# Editing a minibinder against an Occultella MarR family protein

The binder covers a mostly helical surface of a MarR family protein from Occultella, where charged and nonpolar side chains lie beside a short loop.

Target sequence: MTEPNDSPTDPVDAIERDWHRERPDLDVSSIAVITRIRRTAKLLRLRRSRLLRGLGTDDATLDLLSTIRRSGPPYELTPGQLAERTLVTSGAVSQRLTRAEAAALVTRRTSTRDSRSVVVALTPAGQDLLEATVTALFADEEATLAGFAAADRSAFVDLLRRYLDTLGSLEE

Starting binder, 82 residues: GKTLQQIYNEALDYVDARIEKIAKERGDSPLQVENLLEDGLDYLEAKFEKFEAEKAEDGSMTVDEFEQKMENAADEFLEANQ

In silico complex, binder last:
């Protein structure tokens, strides 16, 4: 017969119980928080991957298109600016651009004043895909948060912000 | 013909469906399933990037050859995890 339990149990509870059993000498209570954070990140990553696949795209393409869009009118950047803003290697940028251009999501053109310069711009199809993808992503994220009361959601943001600040300070 | 993006996304969908089938048959826990799904995603992302770079360097690699390499990678992952 199991003991009474006032709250739901989940697989992370089992991990905590196992470690408490195997190392009763250790305080393993961090598992309740840290392992759930790690599981949450994994589940969100898997969910995002499935959503993007259903839209015929991926994270690398989304990152590329959104970076160009956030640069403002006329929505064009050089490959070097893209590498700097996306924080990936120039080789990775080149591969992402080749794929996006083949999908007609971006176009390349040489500058008329500097024939050695190439600029990358969103096509109408690239703009449409980006808008649909961003709309779907934020709608999905809101759906995953819909069960929180407003006060609980605000408290969650505050606790996460404070913990991130703590982790950032420790890395100094 | 298929794009590299379609090939990649199809490989991901295939691996996910096969992991869920294998996991159901084995009685894997939710955490074990989640770990396998993430491992499959990591594996295929790395393979996609590798093969994409190889295709860019080797002008003779066809889209069909790229697809075969991605399919092989998916099957290798699944074989290792059965």
């Amino acid at each position: 017969m199991t003991e009474p339990n006032d709250s739901p149990t989940d697989p992370v509870d089992a991990i905590e119980r196992d470690w408490h059993r195997e190392r009763p000498d250790l305080d393993v209570s961090s598992i309740a928080v840290i392992t759930r954070i790690r599981r949450t990140a994994k589940l969100l990553r898997l969910r995002r991957s499935r959503l993007l696949r259903g839209l015929g795209t991926d994270d690398a393409t989304l990152d590329l298109l959104s970076t160009i869009r956030r640069s403002g009118p006329p929505y064009e950047l050089t490959p070097g600016q893209l590498a700097e803003r996306t924080l990936v290697t120039s080789g990775a940028v080149s591969q992402r651009l080749t794929r996006a251009e083949a999908a007609a999501l971006v176009t390349r053109r040489t500058s008329t004043r500097d024939s050695r310069s190439v600029v990358v711009a969103l096509t109408p199809a690239g703009q449409d895909l980006l808008e649909a993808t961003v709309t779907a992503l934020f709608a999905d994220e809101e759906a995953t948060l819909a069960g929180f009361a407003a006060a609980d959601r605000s408290a969650f943001v505050d606790l996460l912000r404070r913990y991130l600040d703590t982790l950032g300070s420790l890395e100094e | 013909g298929k794009t590299l993006q379609q090939i990649y996304n199809e490989a991901l969908d295939y691996v996910d469906a096969r992991i869920e089938k294998i996991a159901k048959e084995r009685g894997d826990s939710p955490l074990q399933v989640e770990n396998l799904l993430e491992d499959g995603l990591d594996y295929l992302e790395a393979k996609f990037e590798k093969f994409e770079a190889e295709k860019a360097e080797d002008g003779s690699m066809t889209v069909d050859e790229f697809e075969q390499k991605m399919e092989n990678a998916a099957d290798e992952f699944l074989e290792a995890n059965q």

All structures and binding outcomes here are computed predictions, not measurements. Each trial edits the baseline, meaning the best design so far.

## Trial 1

Problem: How does the p.Pro30Glu variant bind compared with the baseline?

Solution: It is predicted to bind more tightly. In the binder's second helix, Glu30 keeps proline's contact with target Pro11 and adds a salt bridge to target Arg39, the likely source of the gain. The edit joins the baseline.

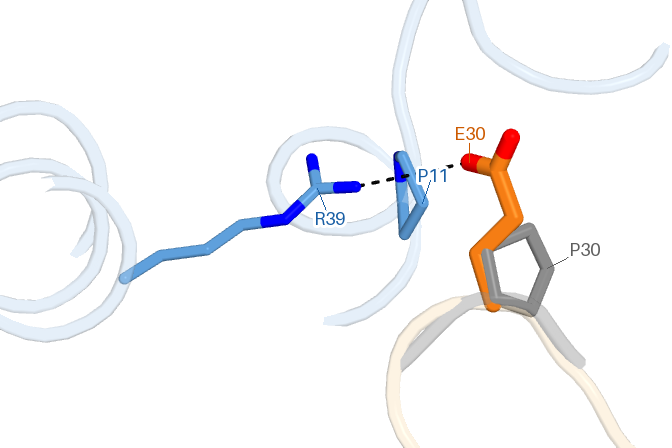
p.Pro30Glu near target Pro11 and Arg39, with the old side chain gray, the new one orange and target residues blue. Here and below, any dashes link polar atoms that lie close in one sampled model; some don't hold up in repeat predictions, and the text doesn't count them.

## Trial 2

Problem: What is the impact of p.Ala53Leu on binding?

Solution: Negative, by prediction. Either second-helix side chain only grazes target Gln95, so the added bulk finds no partner. Binder Glu30 also leaves target Pro11, but these contacts offer no clear explanation.

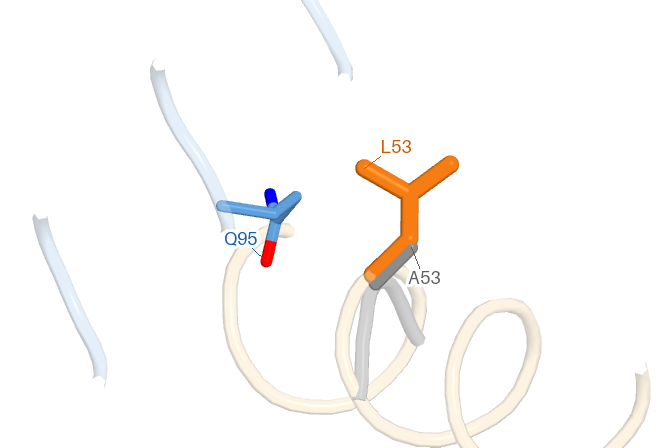
p.Ala53Leu near target Gln95.

## Trial 3

Problem: Does p.Glu38Pro reduce the binder's hold?

Solution: Yes, the predicted hold is much reduced. Pro38 still touches target Lys42 but cannot form glutamate's salt bridges to it and Arg45. Proline may also distort the second helix, and new polar contacts from the first do not compensate.

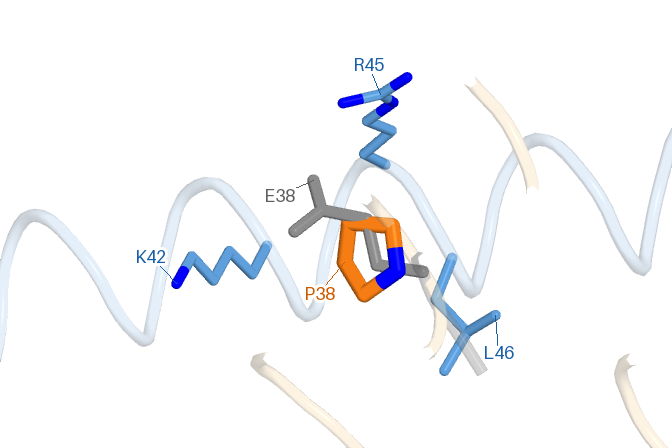
p.Glu38Pro near target Lys42, Arg45 and Leu46.

## Trial 4

Problem: Does p.Glu49Asp leave binding unchanged?

Solution: Yes, predicted binding is about the same. The shorter acid, late in the second helix, keeps the backbone hydrogen bond to target Gln95 and gains a salt bridge to Arg99, without evident benefit. The baseline keeps Glu49.

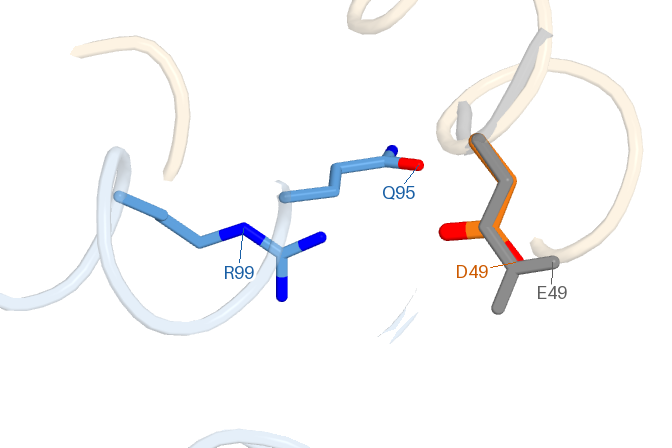
p.Glu49Asp near target Gln95 and Arg99.

## Trial 5

Problem: Would p.Gln68Glu make the binder bind any differently?

Solution: No, essentially no differently in the model. Neither side chain at this third-helix position makes lasting contact with the target, and the edit is dropped.

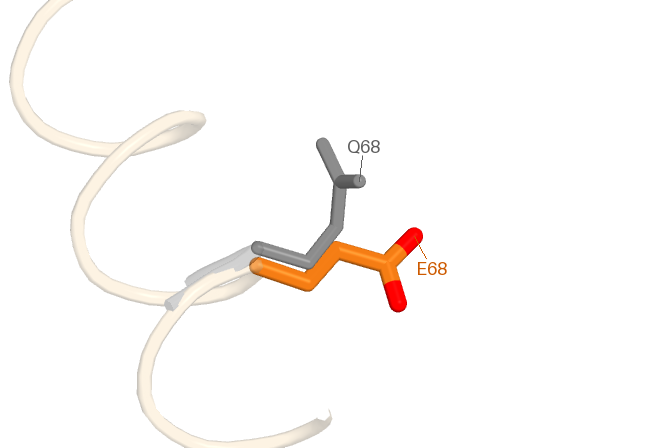
p.Gln68Glu, with no target residue near enough to draw.

## Trial 6

Problem: Can I order p.Glu30Leu with p.Phe48Glu without worrying about losing binding?

Solution: No, binding is expected to drop. Leu30 loses the salt bridge to target Arg39 and only brushes Pro11. Farther along the second helix, Glu48 trades aromatic packing on target Arg99 for a salt bridge. Either edit could be responsible.

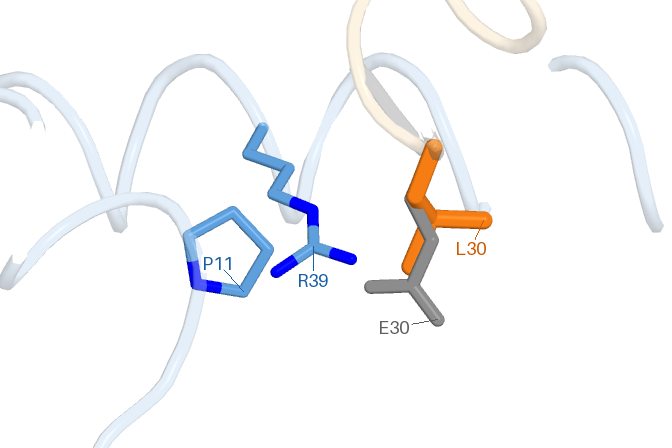
p.Glu30Leu near target Pro11 and Arg39.

## Trial 7

Problem: How does the variant with p.Asn35Asp and p.Glu49Asp compare with the baseline?

Solution: It is predicted to bind more tightly. In the second helix, Asp35 turns a hydrogen bond with target Lys42 into a salt bridge, while Asp49 again pairs with target Arg99. Since p.Glu49Asp alone changed little, Asp35 probably drives the gain, though it may need its partner. Both join the baseline.

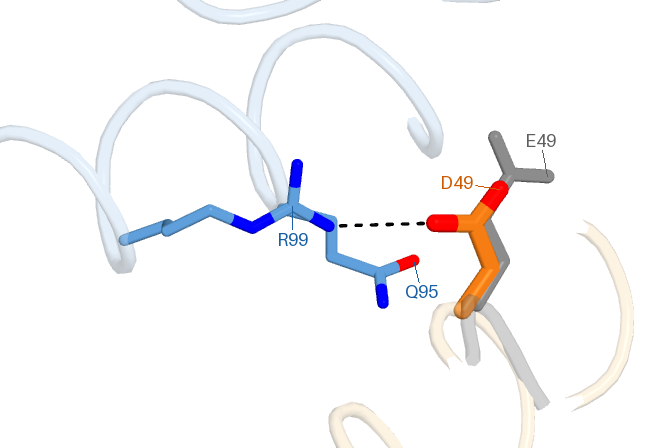
p.Glu49Asp near target Gln95 and Arg99.

## Trial 8

Problem: What is the impact of p.Glu34Tyr together with p.Glu38Asp?

Solution: Strongly negative, by prediction. Tyr34 lies against target Leu43 and Leu46 but gives up the salt bridge to Arg39, which binder Glu30 also loses. Asp38 still touches target Lys42 and pairs with Arg45. Leaving Arg39 unpaired is a plausible cause, but the edits are not separated.

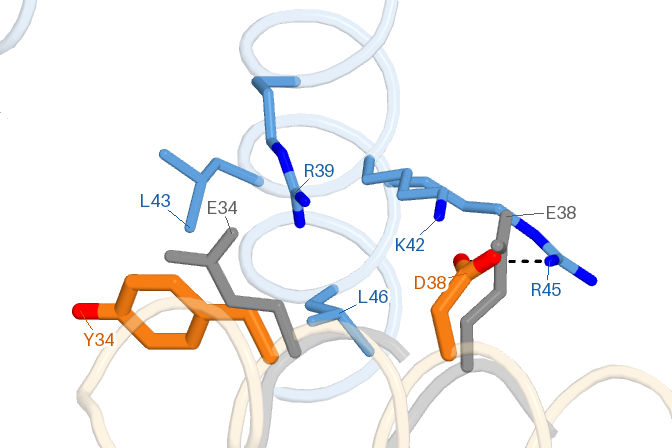
p.Glu34Tyr and p.Glu38Asp near target Arg39, Lys42, Leu43, Arg45 and Leu46.

## Trial 9

Problem: Does p.Leu31Met reduce the binder's hold?

Solution: No, the predicted hold is about the same. Early in the second helix, methionine covers target Pro11, Ile15 and Arg39 as leucine does, a similar nonpolar fit. Leu31 stays.

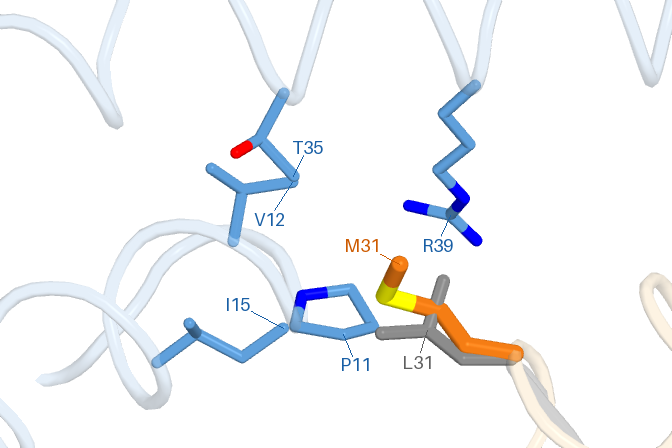
p.Leu31Met near target Pro11, Ile15 and Arg39.

## Trial 10

Problem: Does p.Phe48Val leave binding unchanged?

Solution: Yes, roughly unchanged in the model. Valine scarcely reaches target Arg99, against which phenylalanine rests, and nearby hydrogen bonds to target Gln95 disappear. The ring seems dispensable, but the baseline keeps it.

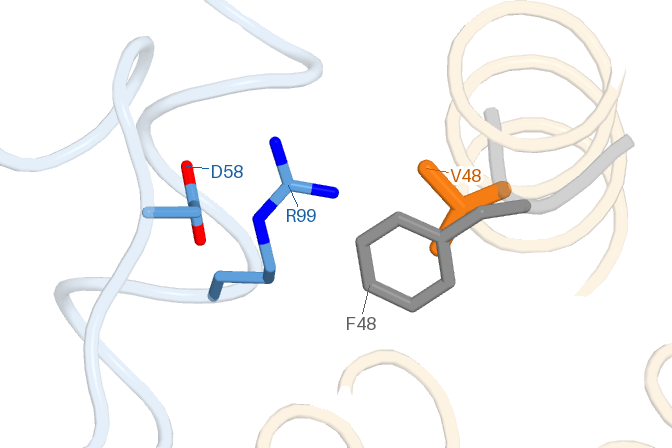
p.Phe48Val near target Asp58 and Arg99.

## Trial 11

Problem: Would p.Phe48Arg make the binder bind any differently?

Solution: Yes, it is predicted to bind more strongly. Arg48 still lies against target Arg99 and adds a salt bridge to Asp58 in the target's loop. That pairing apparently outweighs the like charge nearby and the lost bridge between binder Glu45 and target Arg45. The edit joins the baseline.

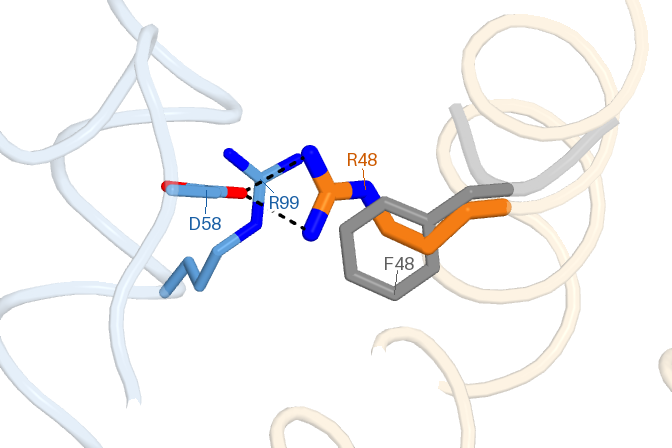
p.Phe48Arg near target Asp58 and Arg99.

## Trial 12

Problem: Can I order p.Asp49His with p.Glu52Tyr without worrying about losing binding?

Solution: No, predicted binding drops sharply. His49 adds a hydrogen bond to target Gln95, and Tyr52 rests on Gln95 and Arg99, but neither keeps its salt bridge to Arg99. Removing both acids may leave that arginine uncompensated beside binder Arg48.

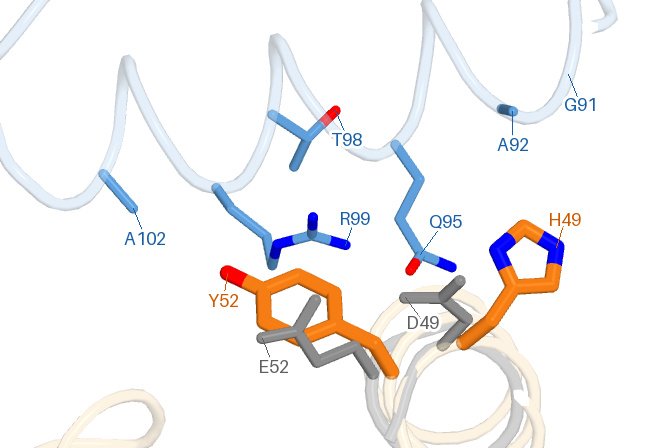
p.Asp49His and p.Glu52Tyr near target Gln95 and Arg99.

## Trial 13

Problem: How does the variant with p.Asp42Gln and p.Asp49Phe compare with the baseline?

Solution: It is predicted to bind far more weakly. Midway along the second helix, Gln42 loses the salt bridge to target Arg45, as does binder Glu38, although binder Glu45 gains one. Phe49 lies against target Ala92 and Gln95 but cannot pair with Arg99. Lost charge pairing at either site could explain the fall.

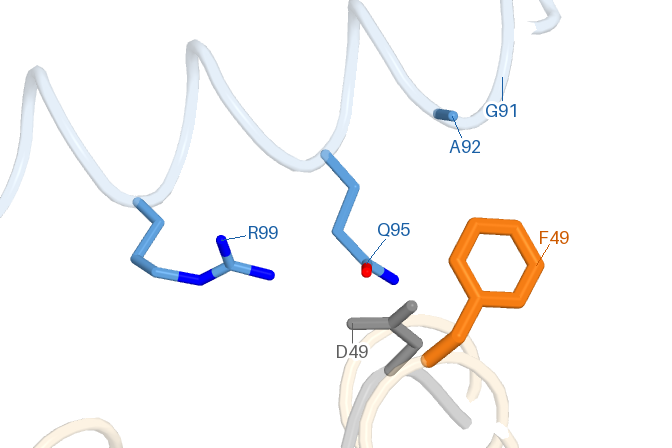
p.Asp49Phe near target Ala92, Gln95 and Arg99.

## Trial 14

Problem: What is the impact of p.Glu38Trp?

Solution: Negative, by prediction. Tryptophan lies against target Lys42 and Arg45 where glutamate forms salt bridges. Together with the proline result, this suggests that contact cannot replace charge here.

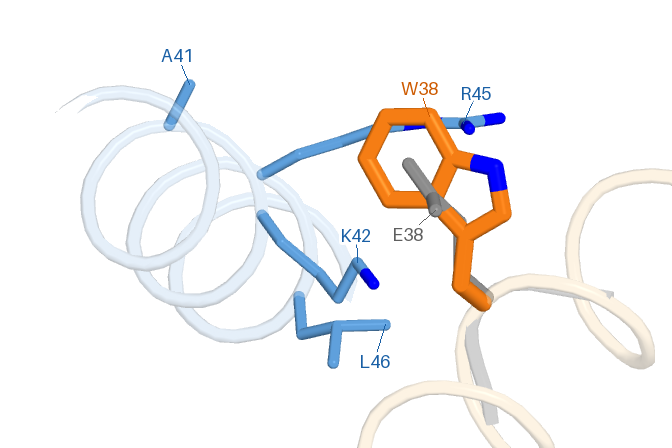
p.Glu38Trp near target Lys42 and Arg45.

## Trial 15

Problem: Does p.Glu34Met reduce the binder's hold?

Solution: Yes, the predicted hold is reduced. Met34 touches target Arg39 and Leu43 but forms no salt bridge, and binder Glu30 loses its contacts with target Arg39 and Pro11. As with tyrosine, Arg39 ends up unpaired, which probably matters.

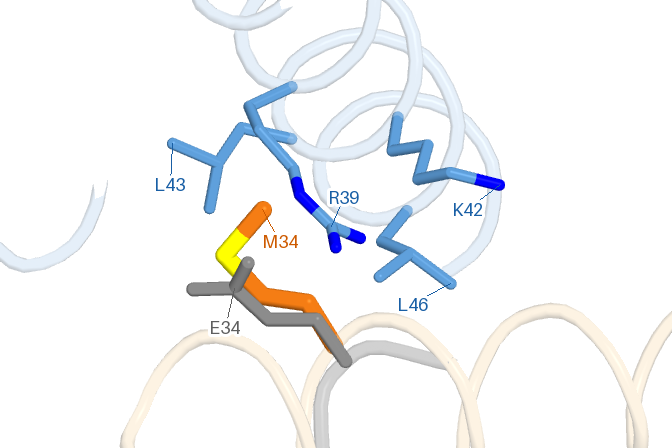
p.Glu34Met near target Arg39 and Leu43.

## Trial 16

Problem: Does p.Asn9Glu leave binding unchanged?

Solution: No, predicted binding goes down steeply. In the first helix, Asn9 touches target Arg53 and hydrogen-bonds to the backbone of Thr57. Glu9 touches Arg53 and Gly56 but loses that bond and forms no salt bridge. Binder Gln5 takes up a bond to the same residue's backbone, apparently a poor substitute.

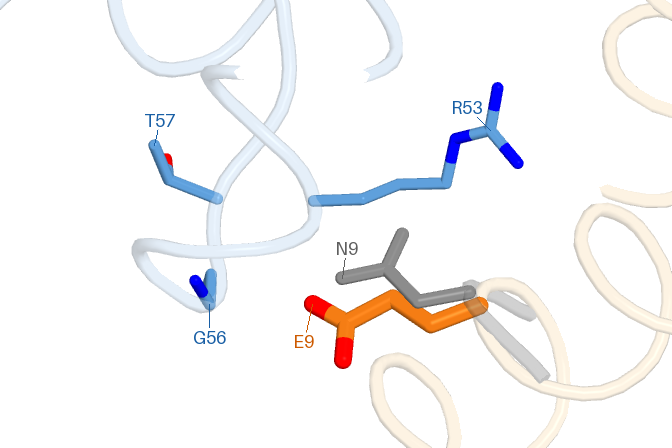
p.Asn9Glu near target Arg53, Gly56 and Thr57.

## Trial 17

Problem: Would p.Arg48Gln make the binder bind any differently?

Solution: Yes, it is predicted to bind more weakly. Gln48 hydrogen-bonds to target Arg99 but loses the salt bridge to Asp58, and binder Asp49 leaves target Gln95. This supports the inference that pairing with Asp58 gives arginine its advantage.

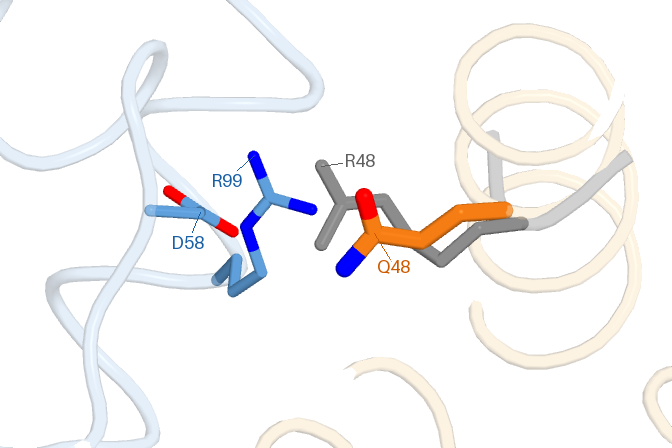
p.Arg48Gln near target Asp58 and Arg99.

## Trial 18

Problem: Can I order p.Leu31Phe without worrying about losing binding?

Solution: Yes, predicted binding holds about steady. Phenylalanine keeps leucine's contacts with target Pro11, Ile15 and Arg39 and also reaches Val12, with no evident gain. Leu31 stays.

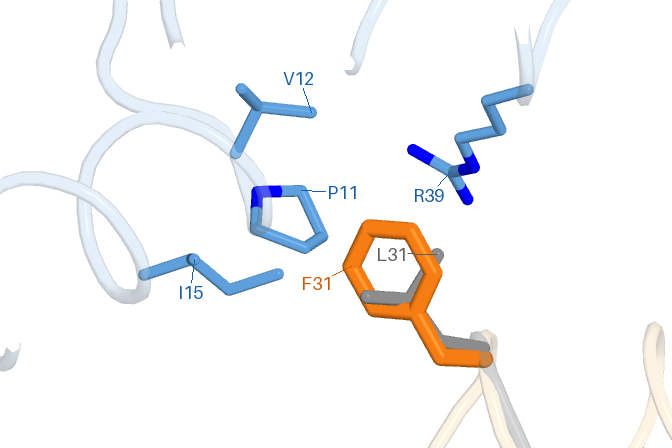
p.Leu31Phe near target Pro11, Val12, Ile15 and Arg39.

## The final design

The best design is the baseline from trial 11, carrying p.Pro30Glu, p.Asn35Asp, p.Phe48Arg and p.Glu49Asp. It is predicted to bind far better than the start, with a confidently modelled interface.

Final sequence: GKTLQQIYNEALDYVDARIEKIAKERGDSELQVEDLLEDGLDYLEAKRDKFEAEKAEDGSMTVDEFEQKMENAADEFLEANQ

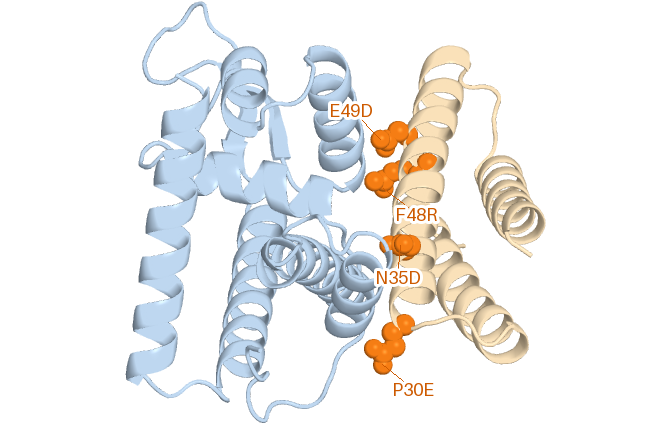
The final complex, with the target pale blue, the binder pale orange and side chains that differ from the start as orange spheres.

## What this target wants

The predictions favor acids along the binder's second helix, facing the target's basic residues: Glu30 and Glu34 for Arg39, Asp35 and Glu38 for Lys42, Glu38 and Asp42 for Arg45, and Asp49 and Glu52 for Arg99. Position 48 is the exception, doing best with an arginine that reaches target Asp58.

In the first helix, they favor Asn9 against the target's loop backbone. Binder Leu12, Asp13 and Asp16 meet target Arg53, and Leu37 and Leu41 supply nonpolar packing, though none of these is varied. Position 31 accepts leucine, methionine or phenylalanine about equally.

The predictions argue against replacing the paired acids with uncharged side chains, even bulky ones that add contact, and against proline at 38, glutamate at 9 or leucine at 53.